# Tuning a minibinder against a deazaflavin-dependent oxidoreductase

The target is a bacterial deazaflavin-dependent oxidoreductase of the nitroreductase family.

Target sequence: MTAKGAKSGEAITTPLVCGREGEDCIVVGSKGGAPTHPTWLGNIKANPEVEVEVPTDGGTEKFKARAHVVDDRAERDRLYAEMTKIWPPFADYQKRTDRLIPVVRLERHQ

Starting minibinder: QRWWAISEPFVDGDKVTLDVGILRAATGRIEAVKRVTVDKKKAKTVTVELRAGGLTFAVKLDVENPAPLERPVRPVNQ

In silico complex, binder last:
């Protein structure tokens, strides 16, 4: 994911495990269970228009997306459980911290 | 084609824990995940080996700033 820095405005690329739901990508601000949120979370809140690069069989595909932090708790919990099926360590990360680890939907622009 | 998936480091005192996985690009599936813990006073780097599809893959990571140099992974020959 490439997003603009909240202070600098410079493009910042962060490699993330992403789930797929339709044409959207789902990412998680787990920071390995650290007590603080990752810097990219603040960046996407300030500037939600991002570019996503995903693997394909022949290389990568890039697309533009709008980032939405999932505010509904039931939807957040559902998506976090789906992400744990993809990357099992996510279950441990939530246990390591008292913060509610955010789930972010990257909605693909057409 | 396969990619590395690497967690941000989890630091507990001098111990740094990383989760490292192999992602199959065509499906988005994680094929293998391995957790390693390293004492940052004793090592600056760690080499992680994973097996997927009968092949062995190795990556060398900086313990405090882990990032793969290449997104596509190439097997180390077995």
């Amino acid at each position: 994911m490439t997003a603009k820095g909240a202070k600098s405005g410079e493009a910042i690329t962060t490699p993330l495990v992403c789930g797929r739901e339709g044409e959207d990508c789902i990412v998680v601000g787990s920071k390995g269970g650290a007590p603080t949120h990752p810097t990219w979370l603040g960046n996407i809140k300030a500037n939600p228009e991002v570019e996503v690069e995903v693997p394909t069989d022949g290389g990568t595909e890039k697309f533009k997306a709008r980032a939405h932090v999932v505010d509904d708790r039931a939807e957040r919990d559902r998506l976090y459980a789906e992400m744990t099926k993809i990357w099992p360590p996510f279950a441990d990360y939530q246990k390591r911290t008292d913060r509610l680890i955010p789930v972010v939907r990257l909605e693909r622009h057409q | 084609q396969r990619w590395w998936a690497i967690s941000e480091p989890f630091v507990d005192g001098d111990k740094v824990t990383l989760d490292v996985g192999i992602l199959r690009a065509a499906t988005g599936r994680i094929e293998a995940v391995k957790r390693v813990t390293v004492d940052k006073k004793k090592a600056k780097t760690v080499t992680v080996e994973l097996r997927a599809g009968g092949l062995t893959f190795a990556v060398k990571l900086d313990v405090e700033n882990p990032a793969p140099l290449e997104r596509p992974v190439r097997p180390v020959n077995q």

Every structure and binding effect described here is computed, not measured.

## Round 1: D19E

D19E lengthens an acidic side chain on the binder's second strand. The starting design has no reliable placement on the target, so D19 has no known partners. Predicted binding is reduced. The variant cannot be placed either, leaving no contacts to explain the loss, and the start remains the running best.

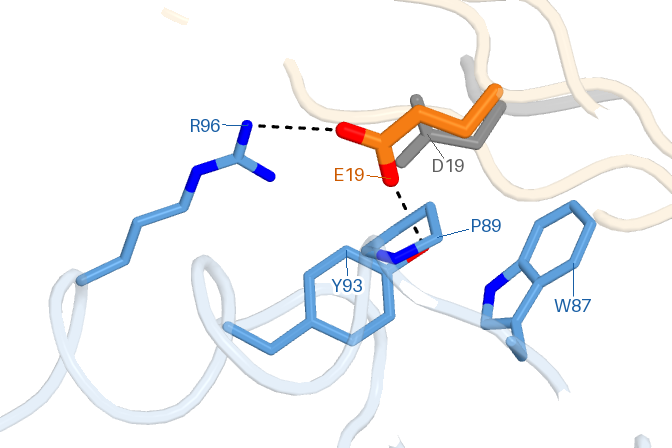
D19E near target W87, P89, Y93 and R96, with the old side chain gray, the new one orange and target residues blue. Throughout, dashed lines are the polar contacts of just the one model drawn; the description keeps to bonds found in a majority of the models.

## Round 2: A25E/V33S/R71L

These substitutions add a charge to a loop, make a third-strand position polar and remove a charge from the sixth strand. None of the old residues has an assignable contact. The combination is predicted to be damaging and is dropped. The pose stays uncertain, and no single substitution can be blamed.

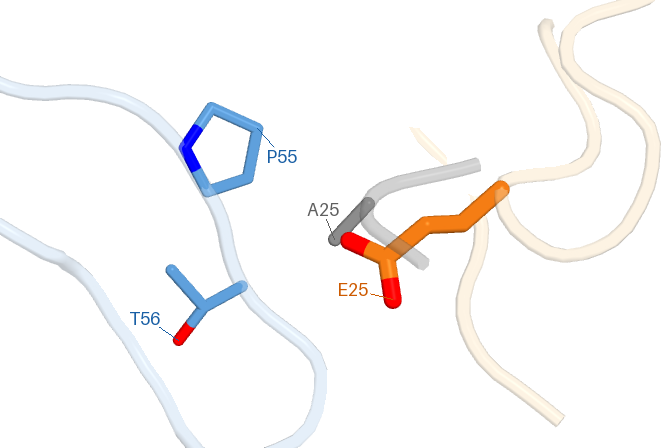
A25E beside target P55 and T56.

## Round 3: L69E

L69E swaps a sixth-strand leucine, again without known partners, for an acid. The change is predicted to be tolerated, scoring about level with the start, which stays the running best. E69 makes no consistent target contact, which may be why it matters so little.

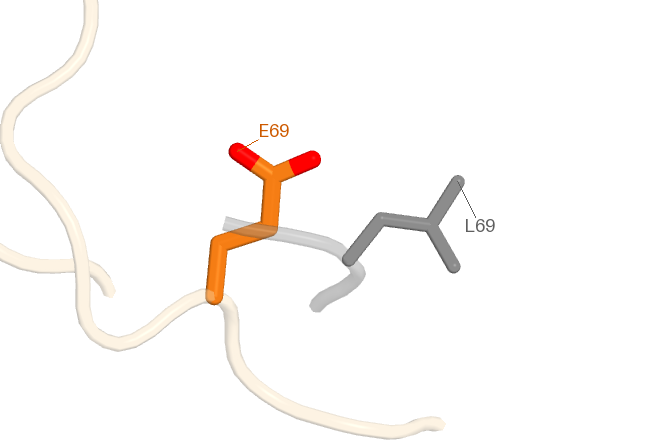
L69E, with the old binder laid onto the new pose and no target residue close enough to draw.

## Round 4: Q1E

Q1E puts a negative charge on the binder's first residue, whose contacts in the start are undefined. The result is a large predicted gain, and this becomes the running best. The binder now has a recognizable pose, yet E1 has no stable partner in it, so direct contacts do not explain the improvement.

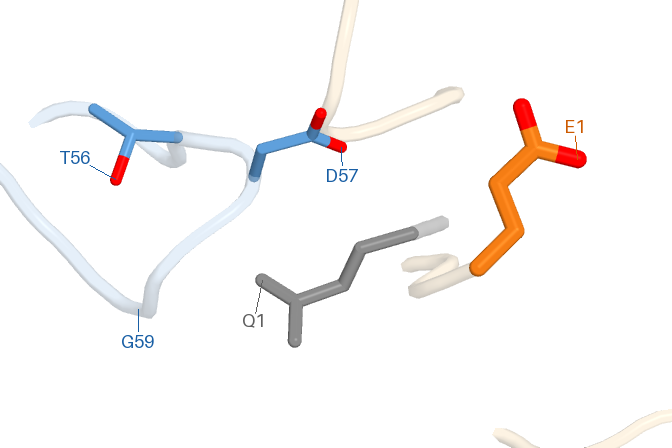
Q1E near target T56, D57 and G59.

## Round 5: E70M

Binder E70, on the sixth strand, rests against target P15, and E70M removes its charge. Predicted binding is improved, and M70 joins E1 in the running best. The methionine only brushes target P15 and L16. A flexible, nonpolar side chain probably suits these hydrophobic neighbors better than a carboxylate, which prefers to stay in water.

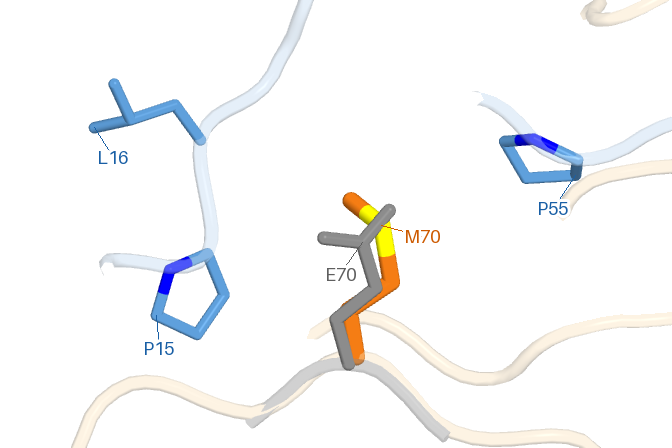
E70M with target P15, L16 and P55.

## Round 6: T17V/D19E/A26V

In the binder, T17 grazes target R96, and A26 lies against target D57. D19 packs against target W87, P89 and Y93 and hydrogen-bonds to that tyrosine. Changing all three brings a large predicted loss, and the variant no longer docks convincingly. A longer acid at 19 could misplace the hydrogen bond, and D19E was also unfavorable in round 1, but either new valine could contribute.

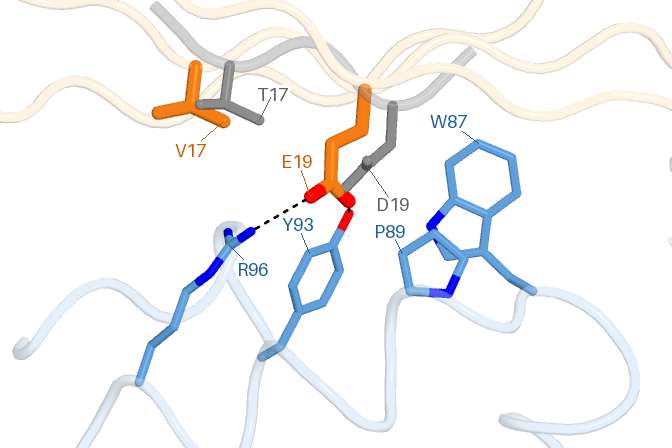
D19E and T17V facing target W87, P89, Y93 and R96.

## Round 7: T45S

T45S removes a methyl group from a fourth-strand residue with no lasting target contact. It is predicted to be severely damaging, and the pose becomes uncertain. Interface contacts offer no explanation. Threonine favors strands more than serine does, so an effect on the binder's own fold is possible.

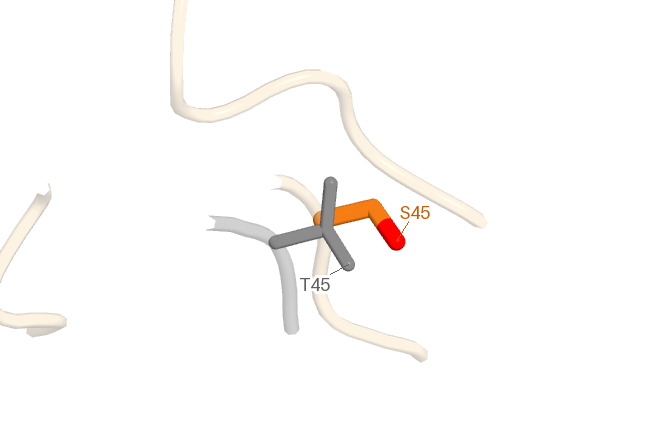
T45S, with no target residue near enough to show.

## Round 8: P68M

Binder P68 sits in a loop and lightly touches target P15. P68M replaces its rigid ring with a long, flexible side chain. Predicted binding is sharply reduced, and the running best stands. No dependable pose remains, and losing so faint a contact hardly accounts for that.

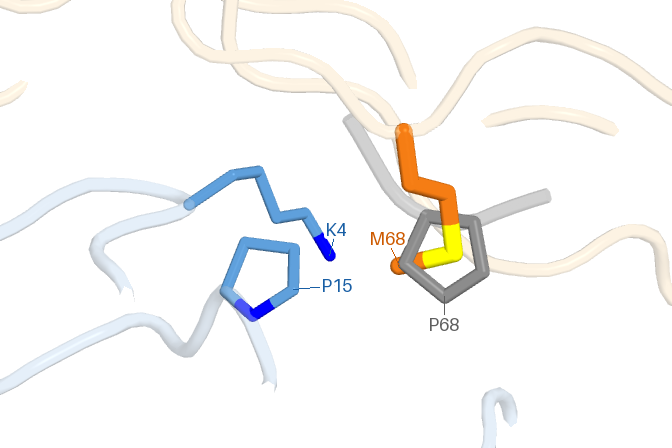
P68M near target K4 and P15.

## Round 9: W4Y/V33I/A43E

Binder W4 packs against target P55 and T60, binder V33 against target W87 and P89, and binder A43 has no regular partner. Together, the substitutions give a large predicted loss and no trustworthy pose. Two hydrophobic contacts are reshaped at once, one residue shrinking and the other growing, so either could be involved, as could the new charge.

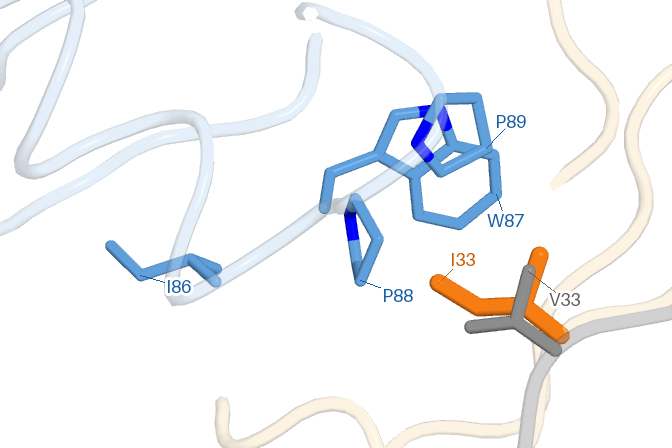
V33I beside target I86, W87, P88 and P89.

## Round 10: R2Y/F10M/A25S

Binder R2 hydrogen-bonds to the backbone of target D57. Binder F10 lies against target G33 and R96, while A25 skims target P55, T56 and D57. The trio is predicted to be strongly damaging.

Y2 has no steady contact, M10 packs against target G32, Y93 and R96, and S25 against target P55 and T56. Binder W3 picks up target T60, but W4 loses both its partners and E8 loses its hydrogen bond to the target's G32 backbone. The new packing apparently cannot repay these losses.

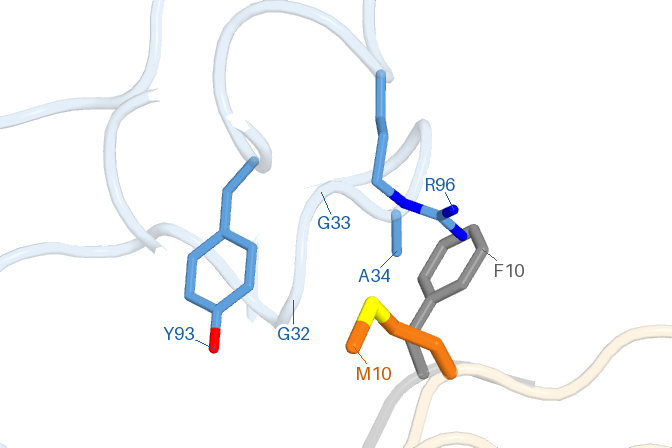
F10M among target G32, G33, A34, Y93 and R96.

## Round 11: E1Q

E1Q restores the original glutamine where E1 makes no persistent contact. Predicted binding is greatly reduced, so E1 stays.

Q1 just reaches target T56 and D57. Binder A5, A26 and I30 gain contacts with target W87, D57 and I86, respectively, but R2 loses its hydrogen bond and W4 leaves target P55 and T60. Position 1 seems to act indirectly, through how the binder settles onto the target.

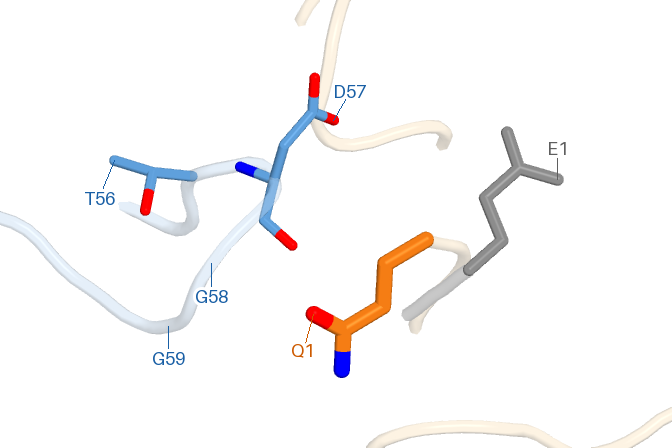
E1Q alongside target T56, D57, G58 and G59.

## Round 12: E8Q/F10V/V20D

Binder E8 hydrogen-bonds to the backbone of target G32 and packs against G32 and Y93. Binder F10 covers target G33 and R96, and V20 has a glancing contact with target W87. Substituting all three produces a large predicted loss.

The pose shifts. Q8 lies against target W87 without the old hydrogen bond, V10 meets only target G32, and D20 still grazes W87. Binder I30 also loses target V17. Giving up an acid and an aromatic ring may loosen the hold on the target's glycine-rich loop, though the three effects cannot be separated.

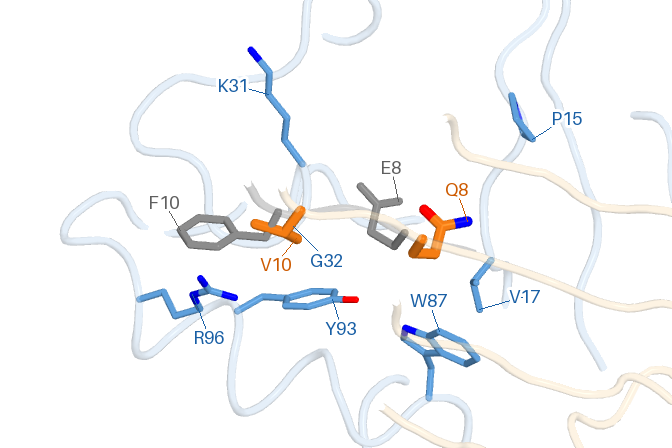
E8Q and F10V with target P15, V17, K31, G32, W87, Y93 and R96.

## Round 13: W4Y

W4Y, now alone, shrinks the aromatic residue that covers target P55 and T60. The outcome is a predicted loss, milder than in round 9. Y4 loses P55 and only skims T60, while binder R2 trades its hydrogen bond to target D57 for packing against G59. Tryptophan's broader ring system likely spans this patch better.

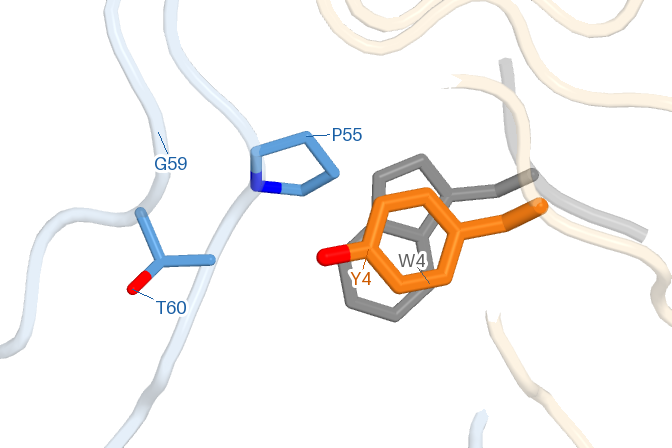
W4Y over target P55, G59 and T60.

## Round 14: R35K

Binder R35, on the third strand, forms a salt bridge with target D92 and sits near the like charge of target R96. R35K keeps the charge on a shorter side chain. It is predicted to be highly damaging, and the binder can no longer be placed reliably. Charge alone seems insufficient: arginine's reach and its several hydrogen-bond donors may be needed to engage D92.

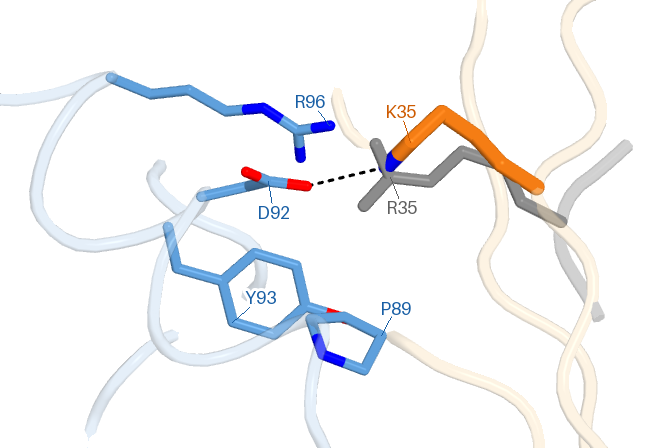
R35K near target P89, D92, Y93 and R96.

## Round 15: E1Q/S7A/P68M

Neither E1 nor first-strand S7 holds a steady target contact, and binder P68 only brushes target P15. The combination is predicted to be advantageous and becomes the running best, with M70 retained.

M68 packs against target P15, Q1 grazes target D57, and A7 has no stable partner. Binder E8 gains hydrogen bonds to target S30 and W87, and F10 adds packing against target G32. A closer fit here may explain the gain. E1Q and P68M each gave a large predicted loss alone, so their effects depend on context, and S7A, never tested alone, cannot be given the credit.

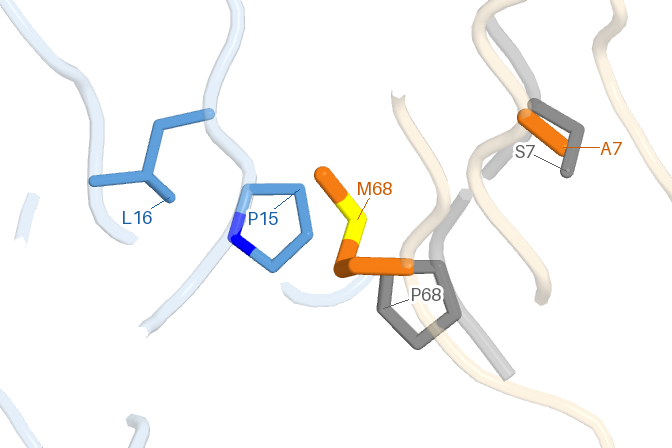
P68M and S7A, with target P15 and L16.

## Round 16: M70F

Binder M70 now lightly touches target P15, L16, V17 and P55, and M70F replaces it with a rigid aromatic ring. Predicted binding is reduced, so methionine stays. F70 packs against P15 and P55 but no longer reaches L16 or V17. A flexible chain may follow this uneven surface better.

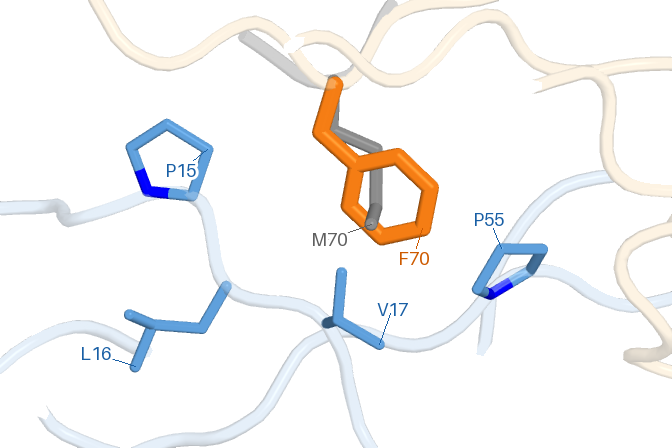
M70F with target P15, L16, V17 and P55.

## The final design

The best design overall comes from round 15 and carries S7A/P68M/E70M relative to the start, with position 1 back to glutamine. Its predicted binding is greatly improved, and its interface is modelled with confidence.

Final sequence: QRWWAIAEPFVDGDKVTLDVGILRAATGRIEAVKRVTVDKKKAKTVTVELRAGGLTFAVKLDVENPAMLMRPVRPVNQ

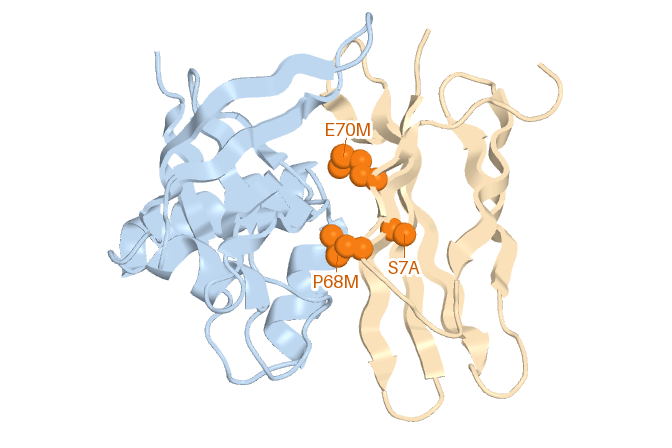
The final complex, with the target pale blue, the binder pale orange and side chains that differ from the start as orange spheres.

## What this target wants from a binder

Around target W87, P89, D92 and Y93, the predictions favor a short acid at binder 19 to hydrogen-bond with Y93 and arginine at 35 to pair with D92. Binder I6, I30 and V33 supply hydrophobic packing against W87, though none was tested alone.

At the target loop from S30 to A34, the favored design has glutamate at 8, hydrogen-bonding to S30, W87 and the G32 backbone. Phenylalanine at 10 covers the glycines and reaches R96. Both were only changed in combinations, so their individual importance is less certain.

From target P55 to T60, the predictions favor tryptophan at binder 4, accompanied by R2 bonding to the D57 backbone, L23 against P55 and A26 against D57. Near target P15, they prefer methionine at 70 to glutamate or phenylalanine, and support methionine at 68 only alongside Q1 and A7.

The predictions argue against assuming that similar residues are interchangeable: W4Y, D19E, R35K and even T45S, away from the interface, all fare worse. They also caution against judging positions 1 and 68 apart from the rest of the sequence.